# Changes to a nanobody against a cyclic-phosphate processing Receiver domain-containing protein

The target was a cyclic-phosphate processing Receiver domain-containing protein.

Target sequence: MIMGYQLFLDDIRYPSKYYSTEMVLCRSYDEAVKYVEEHGIPEFISFDHDLGDTSDNEKTGYSFAKFLIDYMIDNGISTEFKYNIHSSNPVGADNIDSYLKAGFKYLRENM

Starting nanobody, numbered sequentially along the chain: QVQLAETGGGLVQPGGARTLSCAASESISSMFLMGWYRQAPGKPRELVAEILPDGDTIYGDSLKGRFTISRDNAANTVNLQMNNLAPEDTALYYCNAELIRRRRMYGYWGQGTQVTVSS

In silico complex, binder last:
Amino acid sequence: MIMGYQLFLDDIRYPSKYYSTEMVLCRSYDEAVKYVEEHGIPEFISFDHDLGDTSDNEKTGYSFAKFLIDYMIDNGISTEFKYNIHSSNPVGADNIDSYLKAGFKYLRENM
Amino acid sequence: QVQLAETGGGLVQPGGARTLSCAASESISSMFLMGWYRQAPGKPRELVAEILPDGDTIYGDSLKGRFTISRDNAANTVNLQMNNLAPEDTALYYCNAELIRRRRMYGYWGQGTQVTVSS
Repeated sequence: MIMGYQLFLDDIRYPSKYYSTEMVLCRSYDEAVKYVEEHGIPEFISFDHDLGDTSDNEKTGYSFAKFLIDYMIDNGISTEFKYNIHSSNPVGADNIDSYLKAGFKYLRENM
Repeated sequence: QVQLAETGGGLVQPGGARTLSCAASESISSMFLMGWYRQAPGKPRELVAEILPDGDTIYGDSLKGRFTISRDNAANTVNLQMNNLAPEDTALYYCNAELIRRRRMYGYWGQGTQVTVSS
């Protein structure tokens, strides 16, 4: 039995600034990945792009978008989640949107 | 097993231009994504550009406008046009491809080609 939830990915900001509903707050790529692995794909995701990762393999909201499509392919999930991108980085926001659209198109046509 | 081969690297003067090319051992039309990453010494590997199945493009921060990714189906290559190069663009540039087969995403990388912008 799957329970729906809404996820907010941002290293600094709070979902209450943007949304009136309760959301699961993830402060990093790793937290968000762990949450999805434990609870499945959310019904709605609000993405930030810049997550403050200073590691040699920097993870961003774009990295999380790639993870989500990969997860959906691996698990045979074709139900698309709704999303918004609340990032102030317009290039990062466009990248996330373009990737998710391409991934969803693949899922619709092949799954 | 997709093999990727980069060409076009070398030494370039500041303000100059250069085109990198990535040849693939399989049809580029079968790839979900192809693109370019770069890594300078002491820095993380970073996204430069990617091209998606419908021709939509993805660019790293501050590179859009200076760098252009394109697909050449006749040559079976993905090309990166780099303009107005500066010393901070000095890096090893890697071709990357992602292929979906049997409901799995597979990633492939080239060996890289060095671009050095003289100071």

All structures and binding outcomes described here were computed, and none was measured in an assay.

## Round 1: glutamate 50 to proline, isoleucine 58 to leucine, tyrosine 59 to leucine

Given Pro50, Leu58 and Leu59 in CDR2, the binder was predicted to bind far worse than the starting design. Glu50 had hydrogen-bonded to target Tyr62 and formed a salt bridge with target Lys66. Ile58 had rested against target Tyr62 and Asn95, and Tyr59 had made a backbone hydrogen bond to the latter. The variant could not be placed reliably. Proline cannot supply glutamate's polar contacts, but its effect was not isolated.

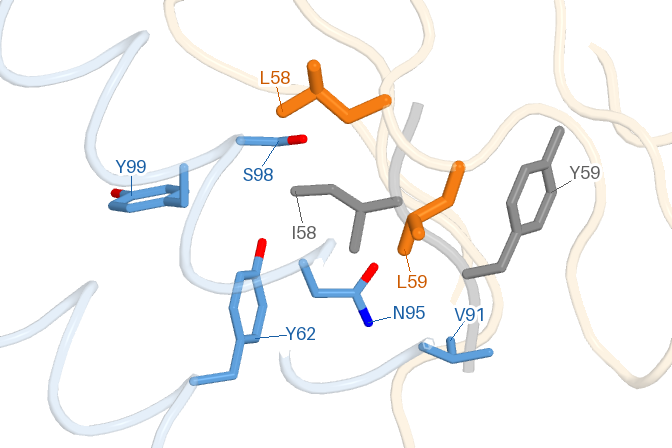
Isoleucine 58 and tyrosine 59 to leucine, overlaid on the earlier pose, with old side chains gray, new ones orange and target residues, including Tyr62 and Asn95, blue. The close-ups each come from a single predicted structure, whose polar contacts are dashed; the description keeps to bonds found in a majority of the models.

## Round 2: leucine 52 to tyrosine, aspartate 54 to tyrosine, arginine 103 to isoleucine

With Tyr52, Tyr54 and Ile103 in the binder, the target was expected to be held far more weakly. In CDR2, Leu52 had lain against target Ser98, Tyr99 and Ala102, and Asp54 against target Lys105. Arg103 in CDR3 had only grazed the surface. No dependable pose emerged, although two added rings may have crowded the target helix.

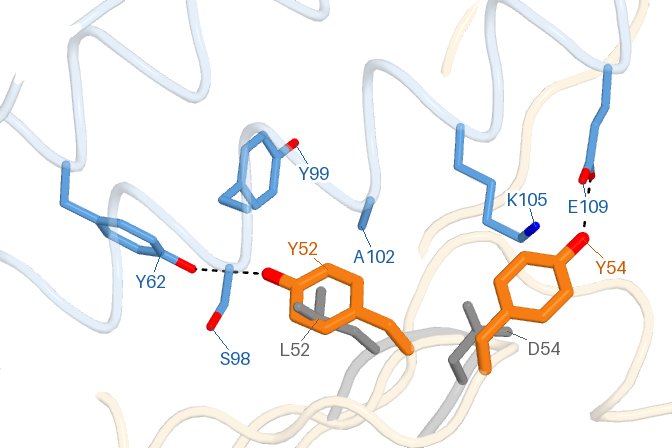
Leucine 52 and aspartate 54 to tyrosine, near target Ser98, Tyr99, Ala102 and Lys105.

## Round 3: proline 53 to tyrosine

Grafting Tyr53 onto the starting design improved its predicted grip. The CDR2 proline had only brushed target Ala102, whereas tyrosine packed against target Lys105 and Tyr106 and hydrogen-bonded to target Glu109 and Asn110. Binder Phe32 also gained contact with target Tyr106, binder Asp54 met target Ala102, and binder Asp56 formed a hydrogen bond to target Ser98. Binder Glu98 lost its salt bridge to target Lys66.

The gain could have come from the longer side chain or from freeing the loop of proline's backbone constraint. This variant became the best design so far.

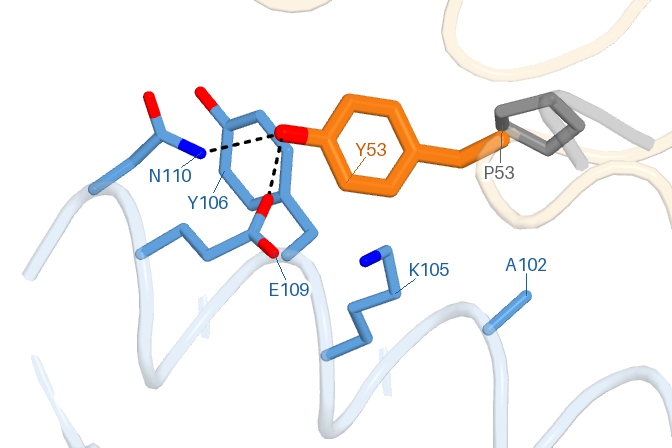
Proline 53 to tyrosine, near target Lys105, Tyr106, Glu109 and Asn110.

## Round 4: arginine 104 to asparagine

Given Asn104, the binder was predicted to bind about as well as the best design so far. Arg104 in CDR3 had formed a salt bridge with target Asp74 at the start, but by now only skimmed target Ile73 and Asp74. Asparagine did likewise and was not kept.

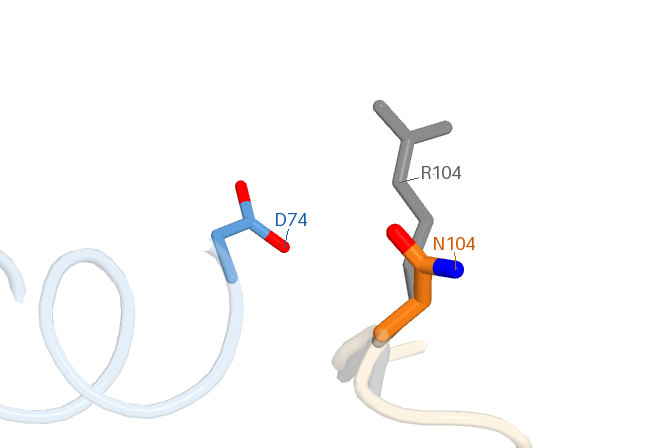
Arginine 104 to asparagine, near target Asp74.

## Round 5: aspartate 54 to tryptophan

With Trp54 in the binder, the modelled hold on the target was far weaker. Aspartate had sat against target Ala102 and Lys105, while tryptophan lay against target Lys105 and Glu109. Binder Tyr53 lost its packing with target Lys105 and its hydrogen bonds to target Glu109 and Asn110. The bulky indole appeared to compete with its neighbour, and new contacts from binder Leu33, Arg45 and Ile58 did not compensate.

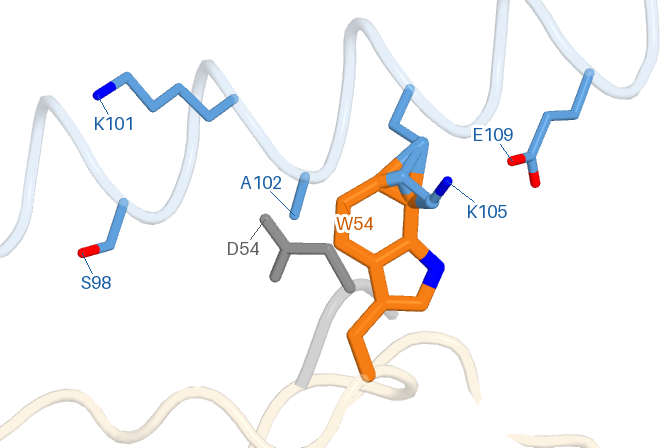
Aspartate 54 to tryptophan, near target Ala102, Lys105 and Glu109.

## Round 6: arginine 103 to methionine

Placing Met103 in the best design so far left its predicted grip about the same. Arginine had leaned on target Ile73, and methionine reached target Met111 instead. The exchange of one nonpolar partner for another appeared even, and arginine stayed.

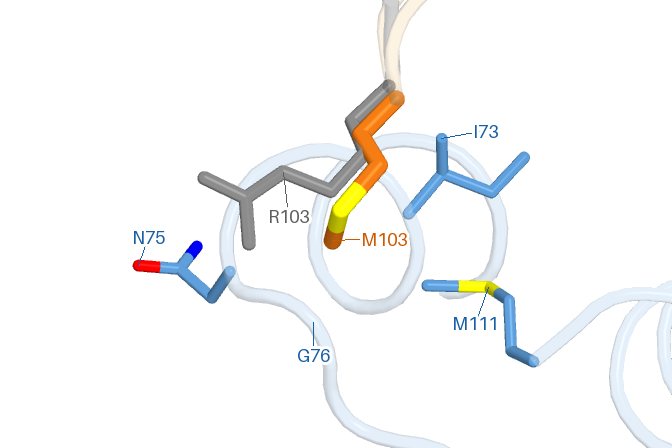
Arginine 103 to methionine, near target Ile73 and Met111.

## Round 7: arginine 103 to histidine

Given His103, the binder was expected to bind much as before. Histidine also traded target Ile73 for target Met111, suggesting that this position did not depend on arginine's charge. The change was not carried forward.

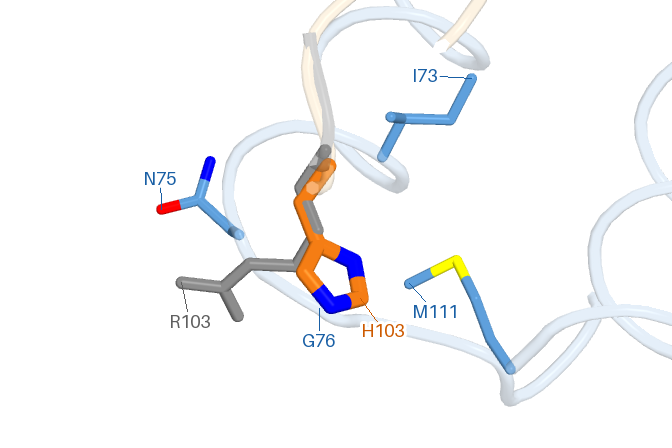
Arginine 103 to histidine, near target Ile73 and Met111.

## Round 8: tyrosine 53 to methionine

With Met53 in the binder, the target was predicted to be held about equally tightly. Methionine made no persistent contact in place of tyrosine's packing and hydrogen bonds, and binder Asp56 lost its hydrogen bond to target Ser98. Those contacts therefore did not readily explain round 3, where removing proline may have mattered more. Tyr53 was retained.

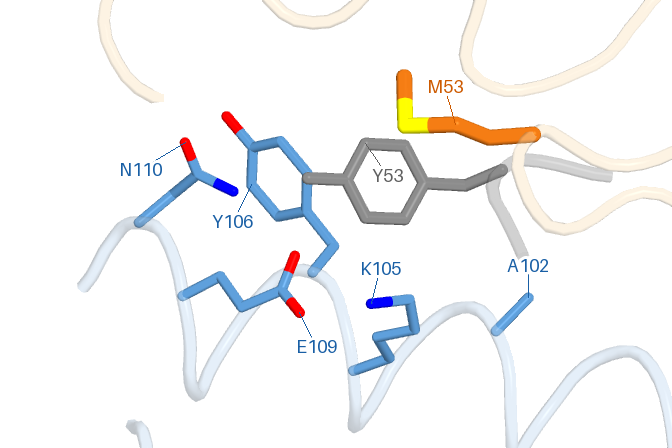
Tyrosine 53 to methionine, near target Lys105, Tyr106, Glu109 and Asn110.

## Round 9: threonine 57 to isoleucine

Introducing Ile57 left the computed grip essentially unchanged. This CDR2 position lay at the margin of the interface, where threonine grazed target Ser98 and isoleucine grazed target Asn95. The hydrogen bond from binder Asp56 to target Ser98 again disappeared without evident cost. Threonine stayed.

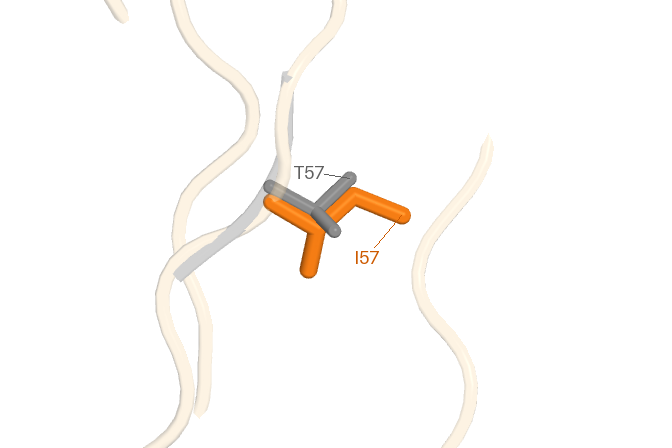
Threonine 57 to isoleucine, with no target residue near enough to draw.

## Round 10: glutamate 50 to tryptophan, threonine 57 to serine, methionine 105 to tryptophan

Given Trp50, Ser57 and Trp105, the binder was predicted to bind far worse. Trp50 packed against target Tyr62 and Tyr99 but lacked glutamate's hydrogen bond and salt bridge. Ser57 remained marginal, while Trp105 in CDR3 pressed on target Asp70 and Ile73, which methionine had only brushed. Framework Pro44 lost contact with target Asp56, as did binder Asp56 with target Ser98. Added aromatic packing may have been a poor substitute for pairing with target Lys66, though no single change could be blamed.

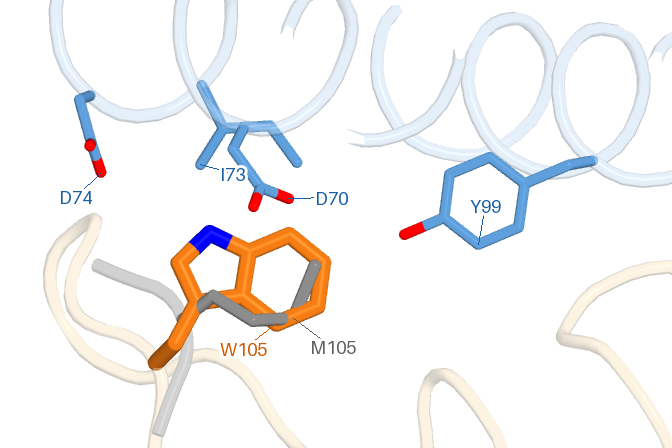
Methionine 105 to tryptophan, near target Asp70, Ile73, Asp74 and Tyr99.

## Round 11: phenylalanine 32 to glutamine, aspartate 56 to histidine, isoleucine 58 to leucine

With Gln32, His56 and Leu58 in the binder, the expected hold was far weaker. Phe32 in CDR1 had covered target Tyr99, Ala102, Gly103 and Tyr106, a largely nonpolar patch that glutamine would probably suit poorly. The other changes put contacts with target Ser98, Tyr62 and Asn95 at risk. Without a trustworthy pose, the cause remained uncertain.

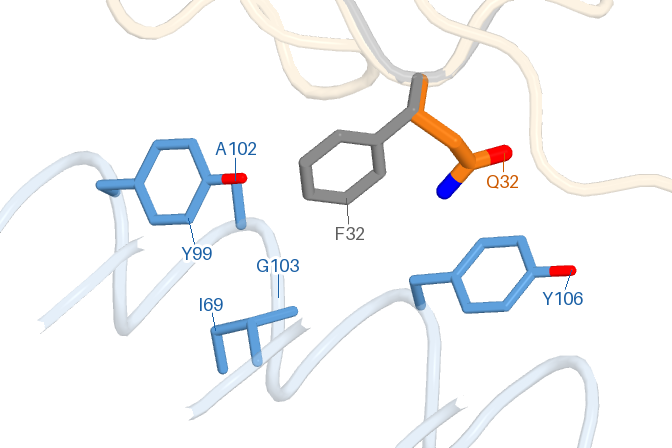
Phenylalanine 32 to glutamine, overlaid on the earlier pose near target Tyr99, Ala102, Gly103 and Tyr106.

## Round 12: glutamate 98 to leucine, arginine 104 to lysine, glycine 107 to glutamate

Grafting Leu98, Lys104 and Glu107 onto CDR3 improved the predicted grip. Lys104 formed a salt bridge with target Asp74, which arginine had only skimmed. Binder Glu98 had lightly touched target Lys66 and Tyr99, and leucine brushed only the latter. Position 107 made no lasting contact in either form. Binder Leu33 regained packing against target Tyr99. Binder Tyr53 gained contact with target Ala102 and a hydrogen bond to the backbone of target Tyr106, while losing that to target Asn110.

Both the new salt bridge and the removal of a poorly paired charge may have helped, but neither was isolated. All three changes joined Tyr53 in the best design so far.

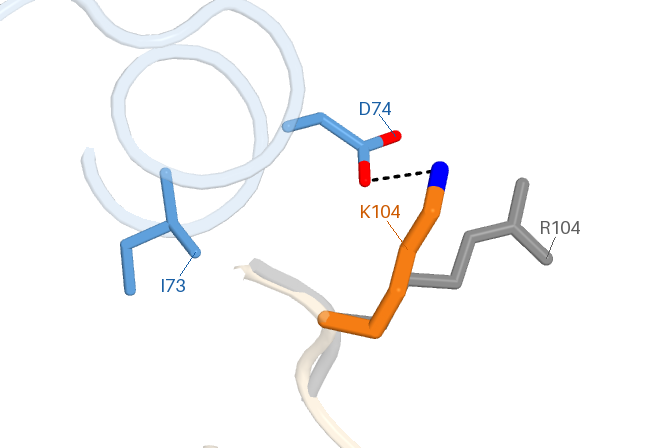
Arginine 104 to lysine, near target Ile73 and Asp74.

## Round 13: arginine 102 to serine

Given Ser102, the binder was predicted to bind about as well as the new best design so far. Neither residue at this CDR3 position engaged the target steadily. Binder Tyr53 reverted to its earlier contacts, and the change was not kept.

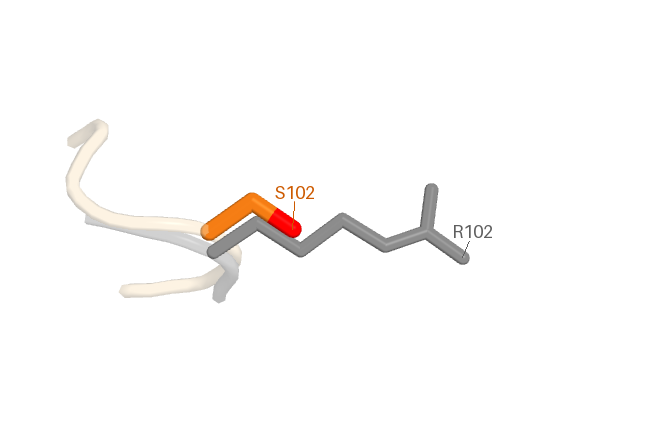
Arginine 102 to serine, with no target residue close enough to show.

## Round 14: aspartate 56 to tyrosine, isoleucine 58 to serine, isoleucine 100 to arginine

With Tyr56, Ser58 and Arg100 in the binder, the target was expected to be held far more weakly. Ile100 in CDR3 had nestled against target Ile73 and Tyr106, a hydrophobic site probably ill suited to a charge. Serine offered less surface for target Tyr62 and Asn95, and tyrosine replaced the partner of target Ser98. No reliable pose was available to check these explanations.

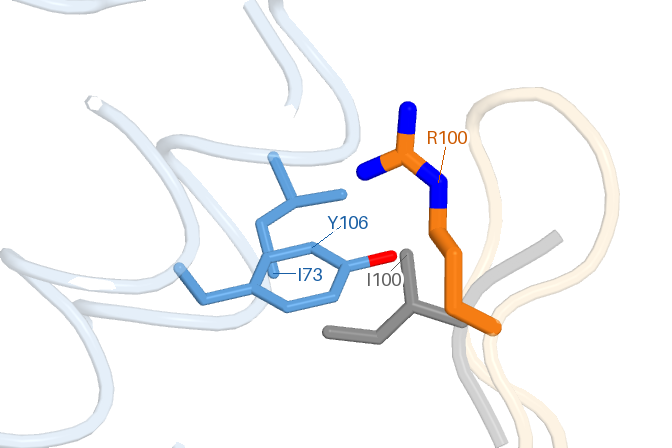
Isoleucine 100 to arginine, near target Ile73 and Tyr106.

## Round 15: arginine 103 to histidine

Adding His103 to the best design so far left its modelled grip about the same. Arginine had only grazed target Ile73, Asp74, Gly76 and Met111, whereas histidine settled against target Met111. As in round 7, that contact brought no clear benefit, and arginine stayed.

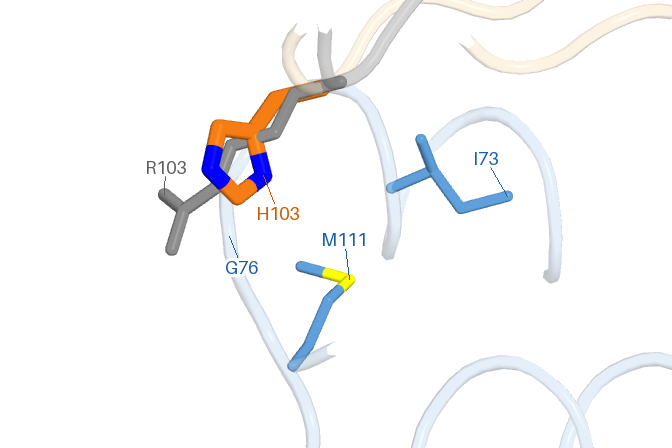
Arginine 103 to histidine, near target Ile73, Gly76 and Met111.

## Round 16: glutamate 50 to tryptophan, tyrosine 53 to glutamine, aspartate 56 to glutamine

Given Trp50, Gln53 and Gln56, the binder was predicted to bind far worse, and its pose shifted. Trp50 lay against target Ser98, Tyr99 and Ala102, and binder Leu52 lost the first two of these. Gln53 had no stable contact, and Gln56 bonded to target Lys105 instead of Ser98. Target Lys66 lost its bonds to binder Glu50 and Tyr37.

New salt bridges, from binder Asp54 to target Lys105 and binder Glu107 to target Lys66, did not offset the losses. The result was again consistent with an anchoring role for Glu50.

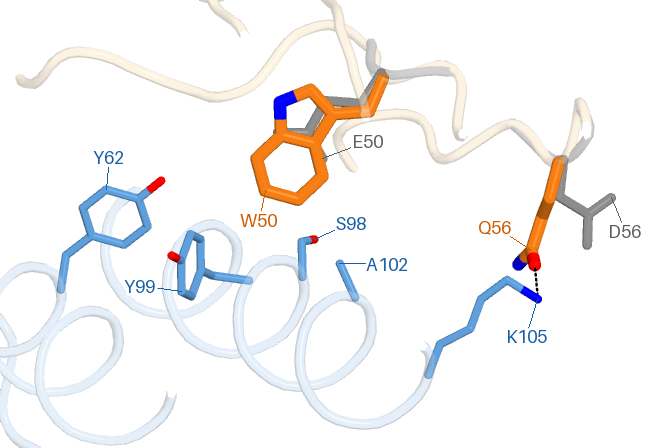
Glutamate 50 to tryptophan and aspartate 56 to glutamine, with the old binder overlaid on the new pose near target Tyr62, Ser98, Tyr99 and Lys105.

## Round 17: leucine 52 to isoleucine

With Ile52 in the binder, the computed hold was about equally tight. Isoleucine kept leucine's contacts with target Tyr99 and Ala102 but not Ser98, which also lost its hydrogen bond to binder Asp56. Binder Tyr53 exchanged contacts with target Lys105 and Glu109 for a hydrogen bond to the backbone of target Ala102. Preserving the hydrophobic packing seemed sufficient, and leucine was retained.

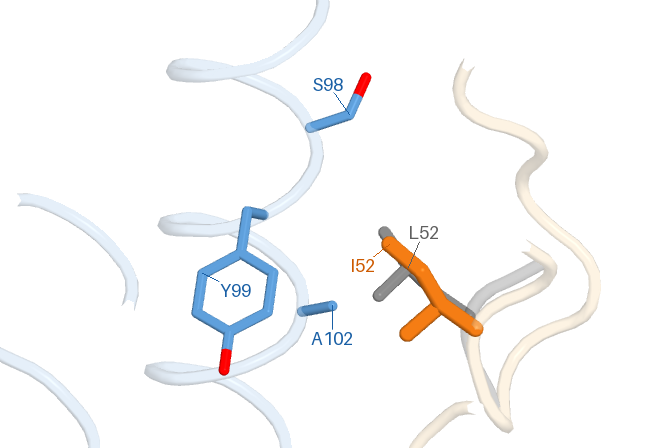
Leucine 52 to isoleucine, near target Ser98, Tyr99 and Ala102.

## Round 18: tyrosine 53 to aspartate, aspartate 56 to asparagine, isoleucine 100 to tryptophan

Grafting on Asp53, Asn56 and Trp100 greatly loosened the predicted grip, and the variant could not be positioned with confidence. Aspartate may have been repelled by target Glu109, previously a partner of Tyr53, and tryptophan may have overfilled isoleucine's site at target Ile73 and Tyr106. Asparagine was a chemically milder change beside target Ser98, but the effects were not separated.

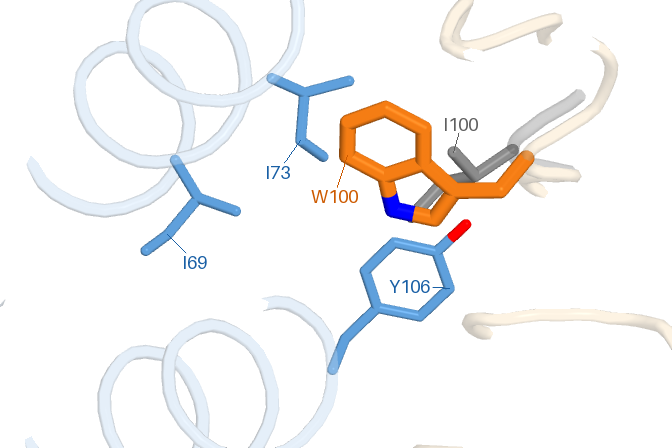
Isoleucine 100 to tryptophan, overlaid on the earlier pose near target Ile69, Ile73 and Tyr106.

## Round 19: threonine 57 to lysine

Given Lys57, the binder was expected to bind about as well as before. Threonine's faint contact with target Ser98 vanished, as did the hydrogen bond from binder Asp56 to that serine. Lysine found no steady partner, consistent with a peripheral position, and was not kept.

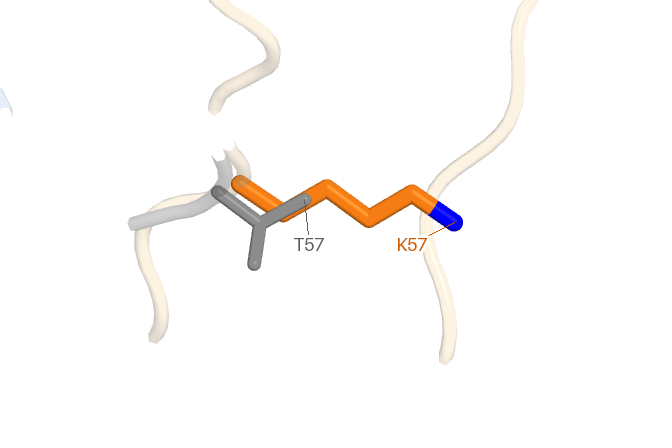
Threonine 57 to lysine, with no target residue near enough to draw.

## The final design

The best design overall came from round 12 and was predicted to bind better than the start, with a confidently modelled interface. It carried proline 53 to tyrosine, glutamate 98 to leucine, arginine 104 to lysine and glycine 107 to glutamate.

Final sequence: QVQLAETGGGLVQPGGARTLSCAASESISSMFLMGWYRQAPGKPRELVAEILYDGDTIYGDSLKGRFTISRDNAANTVNLQMNNLAPEDTALYYCNALLIRRRKMYEYWGQGTQVTVSS

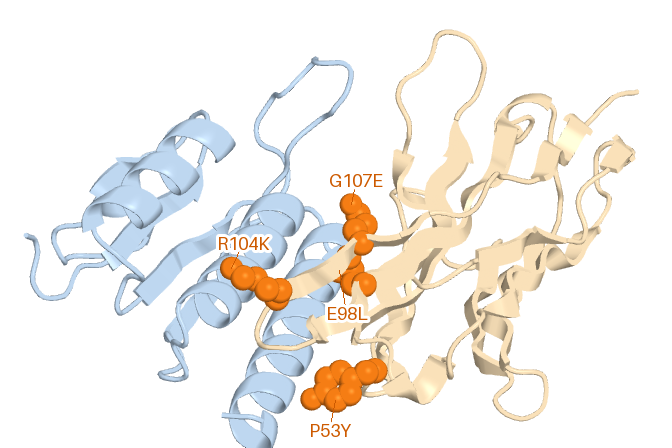
The final complex, with the target pale blue, the binder pale orange and side chains that differ from the start as orange spheres.

## What the predictions favored

The predictions favored hydrophobic coverage of the target's helices: an aromatic Phe32 over target Tyr99, Ala102, Gly103 and Tyr106, leucine or isoleucine at binder position 52, Ile58 against target Tyr62, and Ile100 against target Ile73 and Tyr106. Polar partners accompanied this packing, with binder Glu50 and Tyr37 engaging target Lys66, and binder Lys104 pairing with target Asp74. Support for binder positions 32, 50, 58 and 100, and for Lys104, came only from contacts and combined changes, and Tyr37 was never varied.

On the binder, position 53 favored tyrosine over proline, with methionine doing about as well as tyrosine, and position 54 favored the small aspartate over tryptophan. Positions 57, 102 and 103 tolerated single changes without gain. The predictions argued against bulky aromatics at position 54, and against combinations that removed Glu50, made Phe32 or Ile58 polar, or placed a charged or oversized side chain at position 100.